The target was an antibiotic biosynthesis monooxygenase from Planctomycetia, possibly a single domain of the protein, and its partner was a 76-residue minibinder.

Target sequence: MKINRRTLLASGTALAGLSYLGGGLQAGGAETATVPADAIILTAMVKAKTGQEEAVKKALMSMVEPTRQEPGCLCYNLHQSKSAPTNFMFYEQWASKKALDAHGKTPHMKALGGKLKGKTDKGGGVVFYELLE

Starting binder: DSNYSYTFGLYESDEDNIYYNEIYENEDEKTSEITIGKLNLETGKVEKKIYIVDYIEDLDELEKEAEKLLEEYKNQ

This is the structural model for those sequences.
């Protein structure tokens, strides 16, 4: 009996397994040298209205590359819940509060509001974390 | 059912705090619920203040209102 090889490729886990969390975790020097003690760590959750999951996914995906190019962005990964496909979550690490301030004023952040309008539901939000390990 | 829309964005900071917003629009009730969050960087404490205003359809105007409320909250 064989594991379905197309399932492995379609999961993207095998493709992204070595660099899936962005360069910060797979770039050896970046992981060991680039997480400052005062890094700002957060999750940003967005809940799509039922039936709007694909539109919301596309809108949120448009944030990923532009945000990763911002000065001080250490990690910016978009996730979709497997059990609740309406639920999306960014995991984010920022080198400083100043970097996060600048992120809030970017053109792609401003454009996101228009792309999401009318397509999201209550239940999202922002949560900040302290790194314990 | 209420028509809710979530928008998040504007981050701003001062020496001790990070400020952010969470916006929920309710087209049925004709309101925009703008929550200003304040994270104290030393203690980790989060405070939130909820502002309910008339529904603002124009996104630029909504952003300006959120910026105004952020400034009001910071100066309390």
């Amino acid at each position: 009996m064989k594991i379905n090889r197309r399932t492995l490729l379609a999961s993207g886990t095998a493709l992204a397994g070595l660099s899936y969390l962005g360069g910060g975790l797979q770039a050896g020097g970046a992981e060991t040298a680039t997480v400052p003690a005062d890094a700002i760590i957060l999750t940003a959750m967005v809940k799509a209205k039922t039936g709007q999951e694909e539109a919301v996914k596309k809108a949120l995906m448009s944030m990923v590359e532009p945000t990763r190019q911002e000065p001080g962005c250490l990690c910016y990964n978009l996730h979709q819940s497997k059990s609740a496909p309406t639920n999306f979550m960014f995991y984010e690490q920022w080198a400083s509060k100043k970097a996060l301030d600048a992120h809030g004023k970017t053109p792609h952040m401003k454009a996101l509001g228009g792309k999401l309008k009318g397509k999201t539901d209550k239940g999202g939000g922002v949560v900040f974390y302290e790194l314990l390990e | 059912d209420s028509n809710y829309s979530y928008t998040f964005g504007l981050y701003e900071s001062d020496e001790d705090n990070i400020y952010y917003n969470e916006i929920y629009e309710n087209e049925d009730e004709k309101t925009s619920e703008i929550t200003i969050g304040k994270l104290n960087l030393e203690t980790g404490k989060v405070e939130k203040k909820i502002y309910i205003v008339d529904y603002i359809e124009d996104l630029d105007e909504l952003e300006k209102e959120a910026e105004k409320l952020l400034e009001e909250y910071k100066n309390q």

The site on the target combined strands bearing I40, A44, V46, V126 and F128, a lysine-rich helical stretch from K97 to L116, and loops containing K49 and K117 to G124. Structures and outcomes alike were computed rather than measured, with each effect drawn from a comparison of modelled interfaces. Every trial made one or more swaps in the parent, the best binder up to that point.

## Trial 1: F8K/E25K/L41V

Binder loop residue F8 had no stable contact, strand residue E25 formed a salt bridge with target K117, and loop residue L41 grazed target I40 and K97. The predicted effect was strongly negative, and the complex could not be modelled reliably. Adding lysines near a lysine-rich surface may have caused repulsion, although no swap was tested separately.

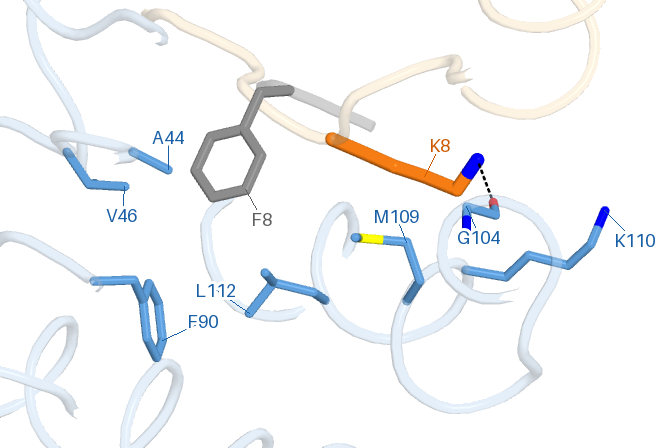
F8K near target A44, V46 and M109, with the old side chain gray, the new one orange and target residues blue. Throughout, dashed lines are the polar contacts of just the one model drawn; the text follows the consensus of the predictions, so the two can differ.

## Trial 2: G9F

In the parent, loop residue G9 lay just within reach of target M109. Phenylalanine had a neutral predicted effect and was not retained. Its ring rested against target A44, M109 and V126, so this nonpolar patch appeared to accept bulk without rewarding it.

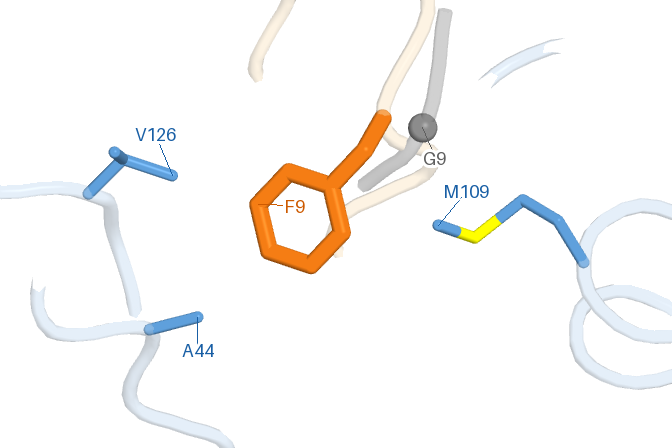
G9F with target A44, M109 and V126.

## Trial 3: S5H/L10H/L39F

These swaps all fell in binder strands. S5 brushed target L116, K117 and T120, L10 had no lasting contact, and L39 lay against target F128. Together their predicted effect was neutral, leaving the parent in place. H5 met target G124 and hydrogen-bonded through its backbone to T120, H10 grazed target G104, and F39 kept the F128 contact.

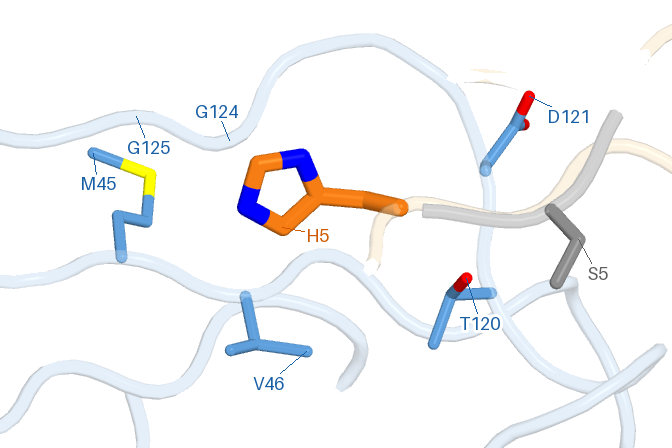
S5H near target T120, D121 and G124, with the old binder laid onto the new pose.

## Trial 4: G9A/E33L/I56G

Binder loop residues G9 and I56 made glancing contact with target M109 and K117, respectively, while strand residue E33 paired with target K122. A large negative effect was predicted, with no dependable placement of the binder. Since position 9 had accepted phenylalanine, the lost salt bridge or a more flexible loop at position 56 seemed likelier causes.

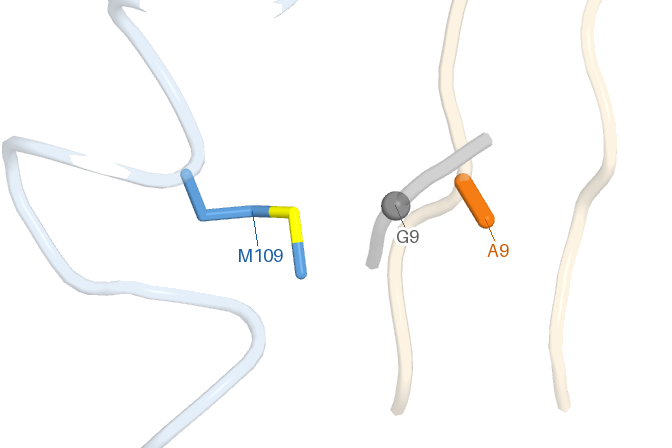
G9A beside target M109, with the variant laid onto the parent's pose.

## Trial 5: E15F

The backbone of binder loop residue E15 accepted a hydrogen bond from target K97. The swap's predicted effect was negative. That bond survived, and binder E63 gained packing against target K110, so the contacts did not explain the decline. Removing a negative charge near K97 may have mattered.

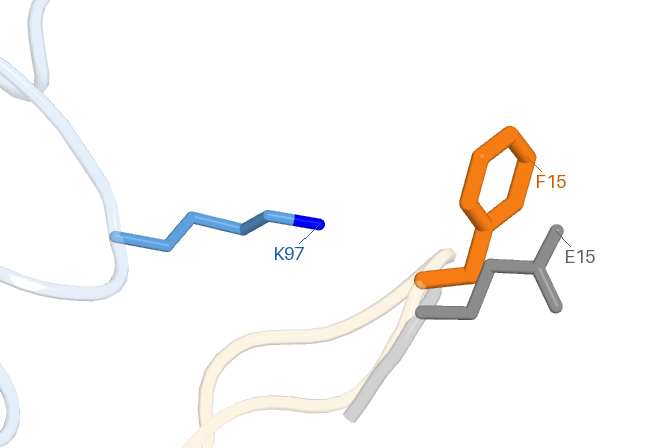
E15F beside target K97.

## Trial 6: T7Q/I18M/E22T

Among these binder strand residues, T7 skimmed target G113, I18 nestled among target I40, K97, L100 and F128, and E22 lay over target G125 while hydrogen-bonding to the V126 backbone. The predicted effect proved strongly negative, and no reliable pose emerged. Flexible methionine may have fitted the hydrophobic cluster less well than branched isoleucine, but the accompanying swaps could also have been responsible.

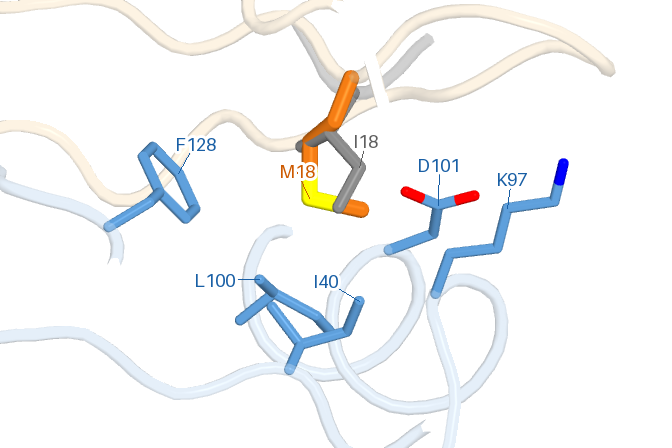
I18M among target I40, K97, L100 and F128.

## Trial 7: D14P

Binder strand residue D14 also hydrogen-bonded to target K97 through its backbone. Proline produced a negative predicted effect. It made no stable contact, and the binder shifted: Y11 left target L100, and S13 lost its packing on target K97 and its backbone bond to D101. New contacts with target K49, G118 and V126 did not compensate. Proline's constrained backbone probably distorted this end of the strand.

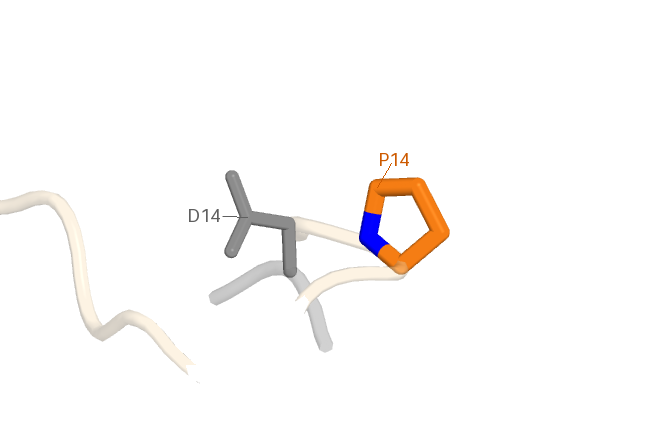
D14P, with no target residue close enough to be drawn.

## Trial 8: Y6L/G9F/L39Y

Binder strand residue Y6 made a backbone hydrogen bond to target T120, G9 grazed target M109, and L39 contacted target F128. Here the predicted effect was positive, and all three swaps entered the parent. L6 kept the bond and added packing against target V46 and T120, while F9 met target V126 and Y39 stayed on F128. Binder S2 gained a backbone bond to target K49, although L59 left target K117. Leucine may have suited the nonpolar surface at V46, but its contribution was not isolated, and G9F alone had been neutral.

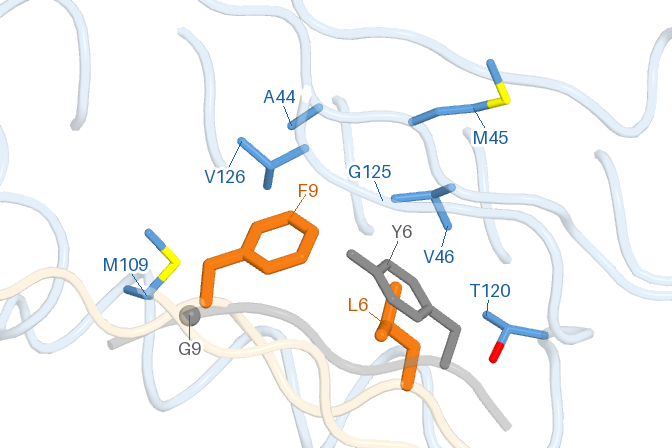
Y6L/G9F near target V46, M109, T120 and V126.

## Trial 9: E63F

E63, on the binder's helix, formed a salt bridge with target K110. The predicted effect of replacing it was neutral, so glutamate stayed. F63 leaned against the same lysine, suggesting that nonpolar contact with its long side chain could substitute for the charge pair.

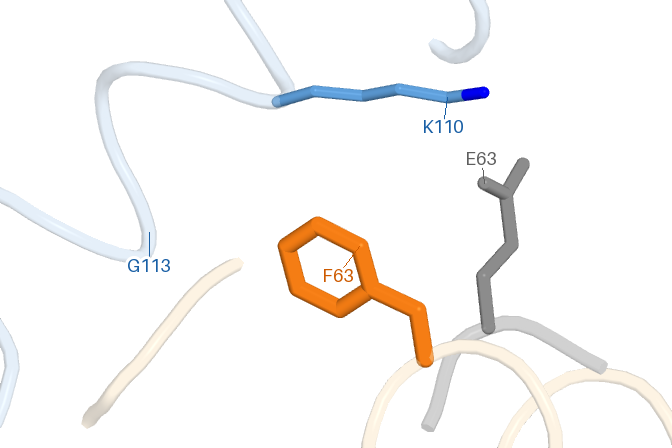
E63F with target K110 and G113.

## Trial 10: E15N/E33A/E63K

Each swap removed a binder glutamate that engaged a target lysine: E15 bonded to K97 through its backbone, while E33 and E63 formed salt bridges with K122 and K110. The combined predicted effect was negative. N15 kept its bond, A33 lost contact, and K63 only brushed K110. Binder S2 and Y55 also lost hydrogen bonds to target K49 and K117. Poorer charge complementarity was a plausible cause.

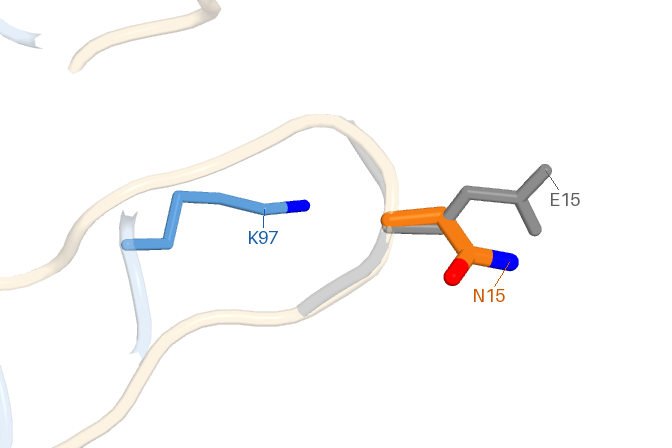
E15N beside target K97.

## Trial 11: E22D

Binder E22 lay across target G125 and hydrogen-bonded to the backbone of V126. Shortening it by one methylene gave a positive predicted effect, and the variant became the parent. D22 itself only grazed target G124, but the pose shifted. The backbones of binder D1 and N3 took over from S2 in bonding to target K49, and binder Y4 moved from target K122 to K117. The shorter side chain may have let the binder settle more favorably while preserving its charge.

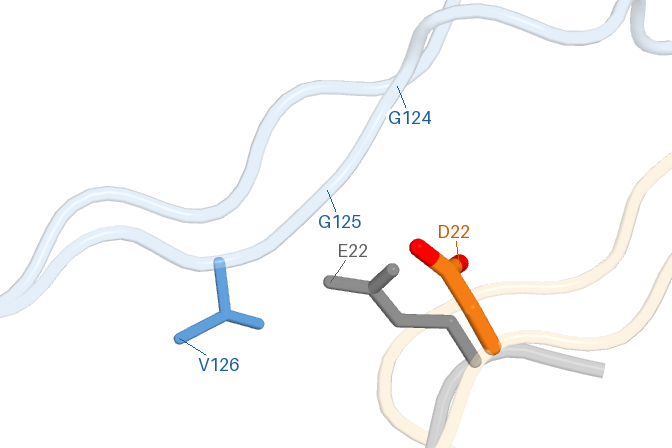
E22D beside target G124, G125 and V126.

## Trial 12: S5V/Y20I/E63P

Binder S5 now paired backbone to backbone with target T120 and contacted D121. Strand residue Y20 covered target V126 and F128, and E63 bridged to target K110. The predicted effect was markedly negative. In a shifted pose, V5 kept a bond to T120 without the backbone pairing, I20 retained its partners, and P63 lost contact. Binder D1 also lost its backbone bond to target K49. As position 63 had tolerated phenylalanine, helix distortion by proline was a likelier factor than the missing salt bridge, though neither strand swap could be excluded.

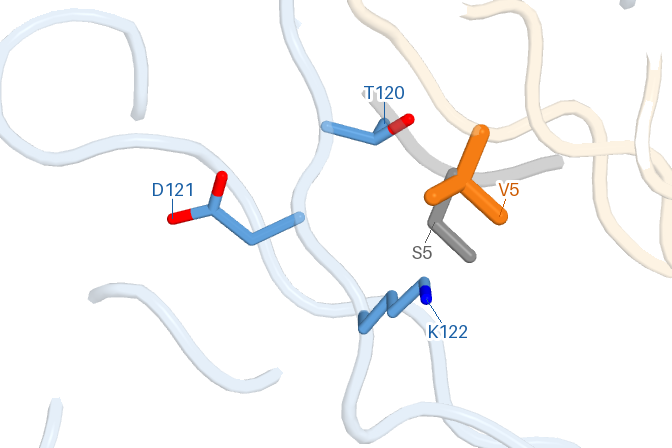
S5V with target T120, D121 and K122.

## Trial 13: S5N/S13K/I18W

Alongside S5, the partner of target T120, this trial changed binder strand residue S13, which touched target K97 and hydrogen-bonded to D101, and I18 in the hydrophobic cluster. These swaps had a large negative predicted effect. The binder moved, N5 lost the backbone pairing, K13 made no lasting contact, and W18 no longer reached target I40. Binder Y11 also left target L100 and H103. Larger side chains may have pried this region apart.

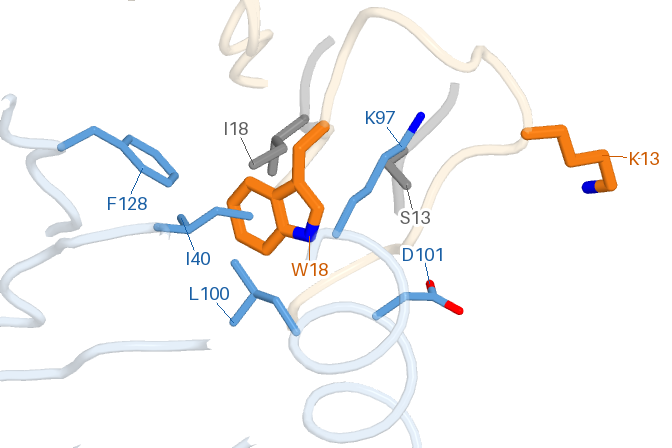
S13K/I18W near target I40, K97, L100, D101 and F128.

## Trial 14: D16Y/Y39F/L59P

Binder loop residue D16 brushed target K97, Y39 rested on target F128, and helix residue L59 was again against target K117. The prediction was of a strongly negative effect. Y16 and F39 kept the earlier contacts, whereas P59 had none. Proline may have disrupted the helix as well as removing that packing, though it was not tested alone.

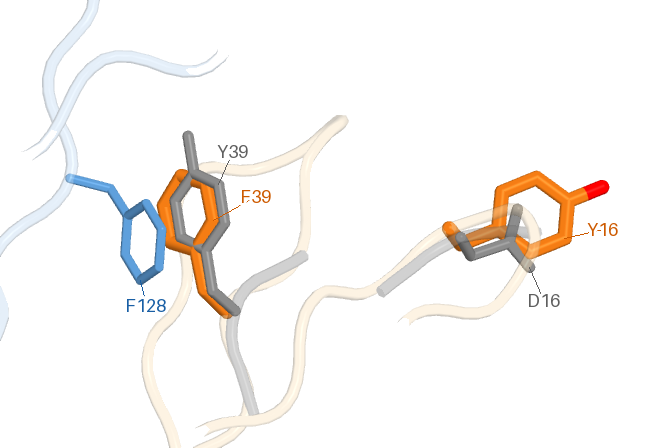
D16Y/Y39F, with target F128 drawn.

## Trial 15: Y11M

The ring of binder strand residue Y11 lay against target L100 and H103. With methionine, the predicted effect was negative. M11 reached L100 but not H103, suggesting that a broad aromatic side chain was better able to span them.

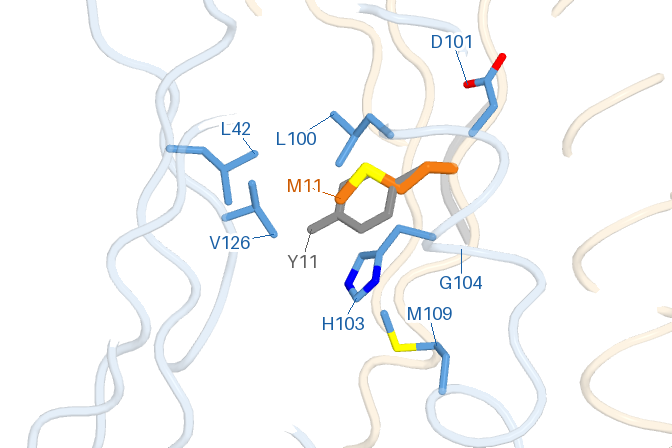
Y11M near target L100, H103 and M109.

## Trial 16: D1N/L59K/D60N

At the binder's N-terminus, D1 formed a salt bridge and a backbone hydrogen bond with target K49, despite lying near the like-charged target D121. On the helix, L59 contacted target K117 and D60 had no stable partner. A large negative effect was predicted. The pose changed, neither asparagine held a contact, and K59 moved to target G113 and G114. Binder N3 lost its bond to K49, and S5 its backbone pairing with T120. Every swap made the binder more positive, which probably suited this basic site poorly.

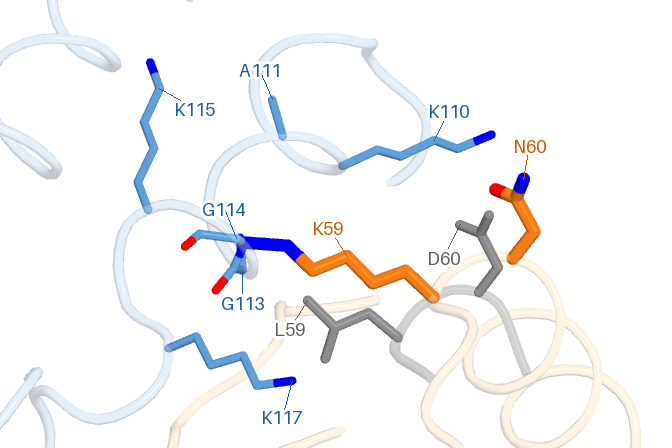
L59K/D60N near target K110, G113, G114 and K117.

## What the predictions favored

The best design came from trial 11 and carried Y6L/G9F/E22D/L39Y. Its interface was modelled with confidence, and the predicted effect relative to the start was strongly positive.

Final binder: DSNYSLTFFLYESDEDNIYYNDIYENEDEKTSEITIGKYNLETGKVEKKIYIVDYIEDLDELEKEAEKLLEEYKNQ

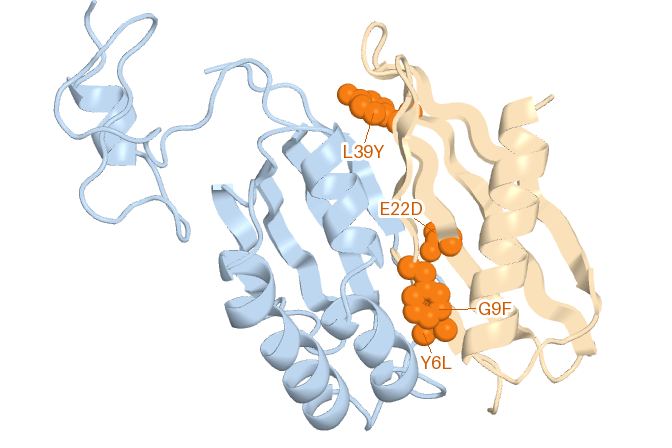
The final complex, with the target pale blue, the binder pale orange and side chains that differ from the start as orange spheres.

The predictions favored a hydrophobic center: binder I18, Y20 and Y39 around target F128, and an aromatic ring at binder position 11 spanning target L100 and H103. In the final pose, binder F8 covered target A44 and V46, L6 met target G113 and L116, and L59 lay against target K117. Small serines at binder positions 5 and 13 supplied hydrogen bonds to target T120 and D101, and aspartate was preferred to glutamate at position 22. Acidic binder residues at 1, 15 and 33 suited target K49, K97 and K122, whereas position 63 accepted either glutamate or phenylalanine.

The predictions disfavored proline at binder position 14 and the replacement of Y11 with methionine or E15 with phenylalanine. On the weaker evidence of combined swaps, they also argued against added positive charge, prolines in the helix, and larger side chains at positions 13 and 18.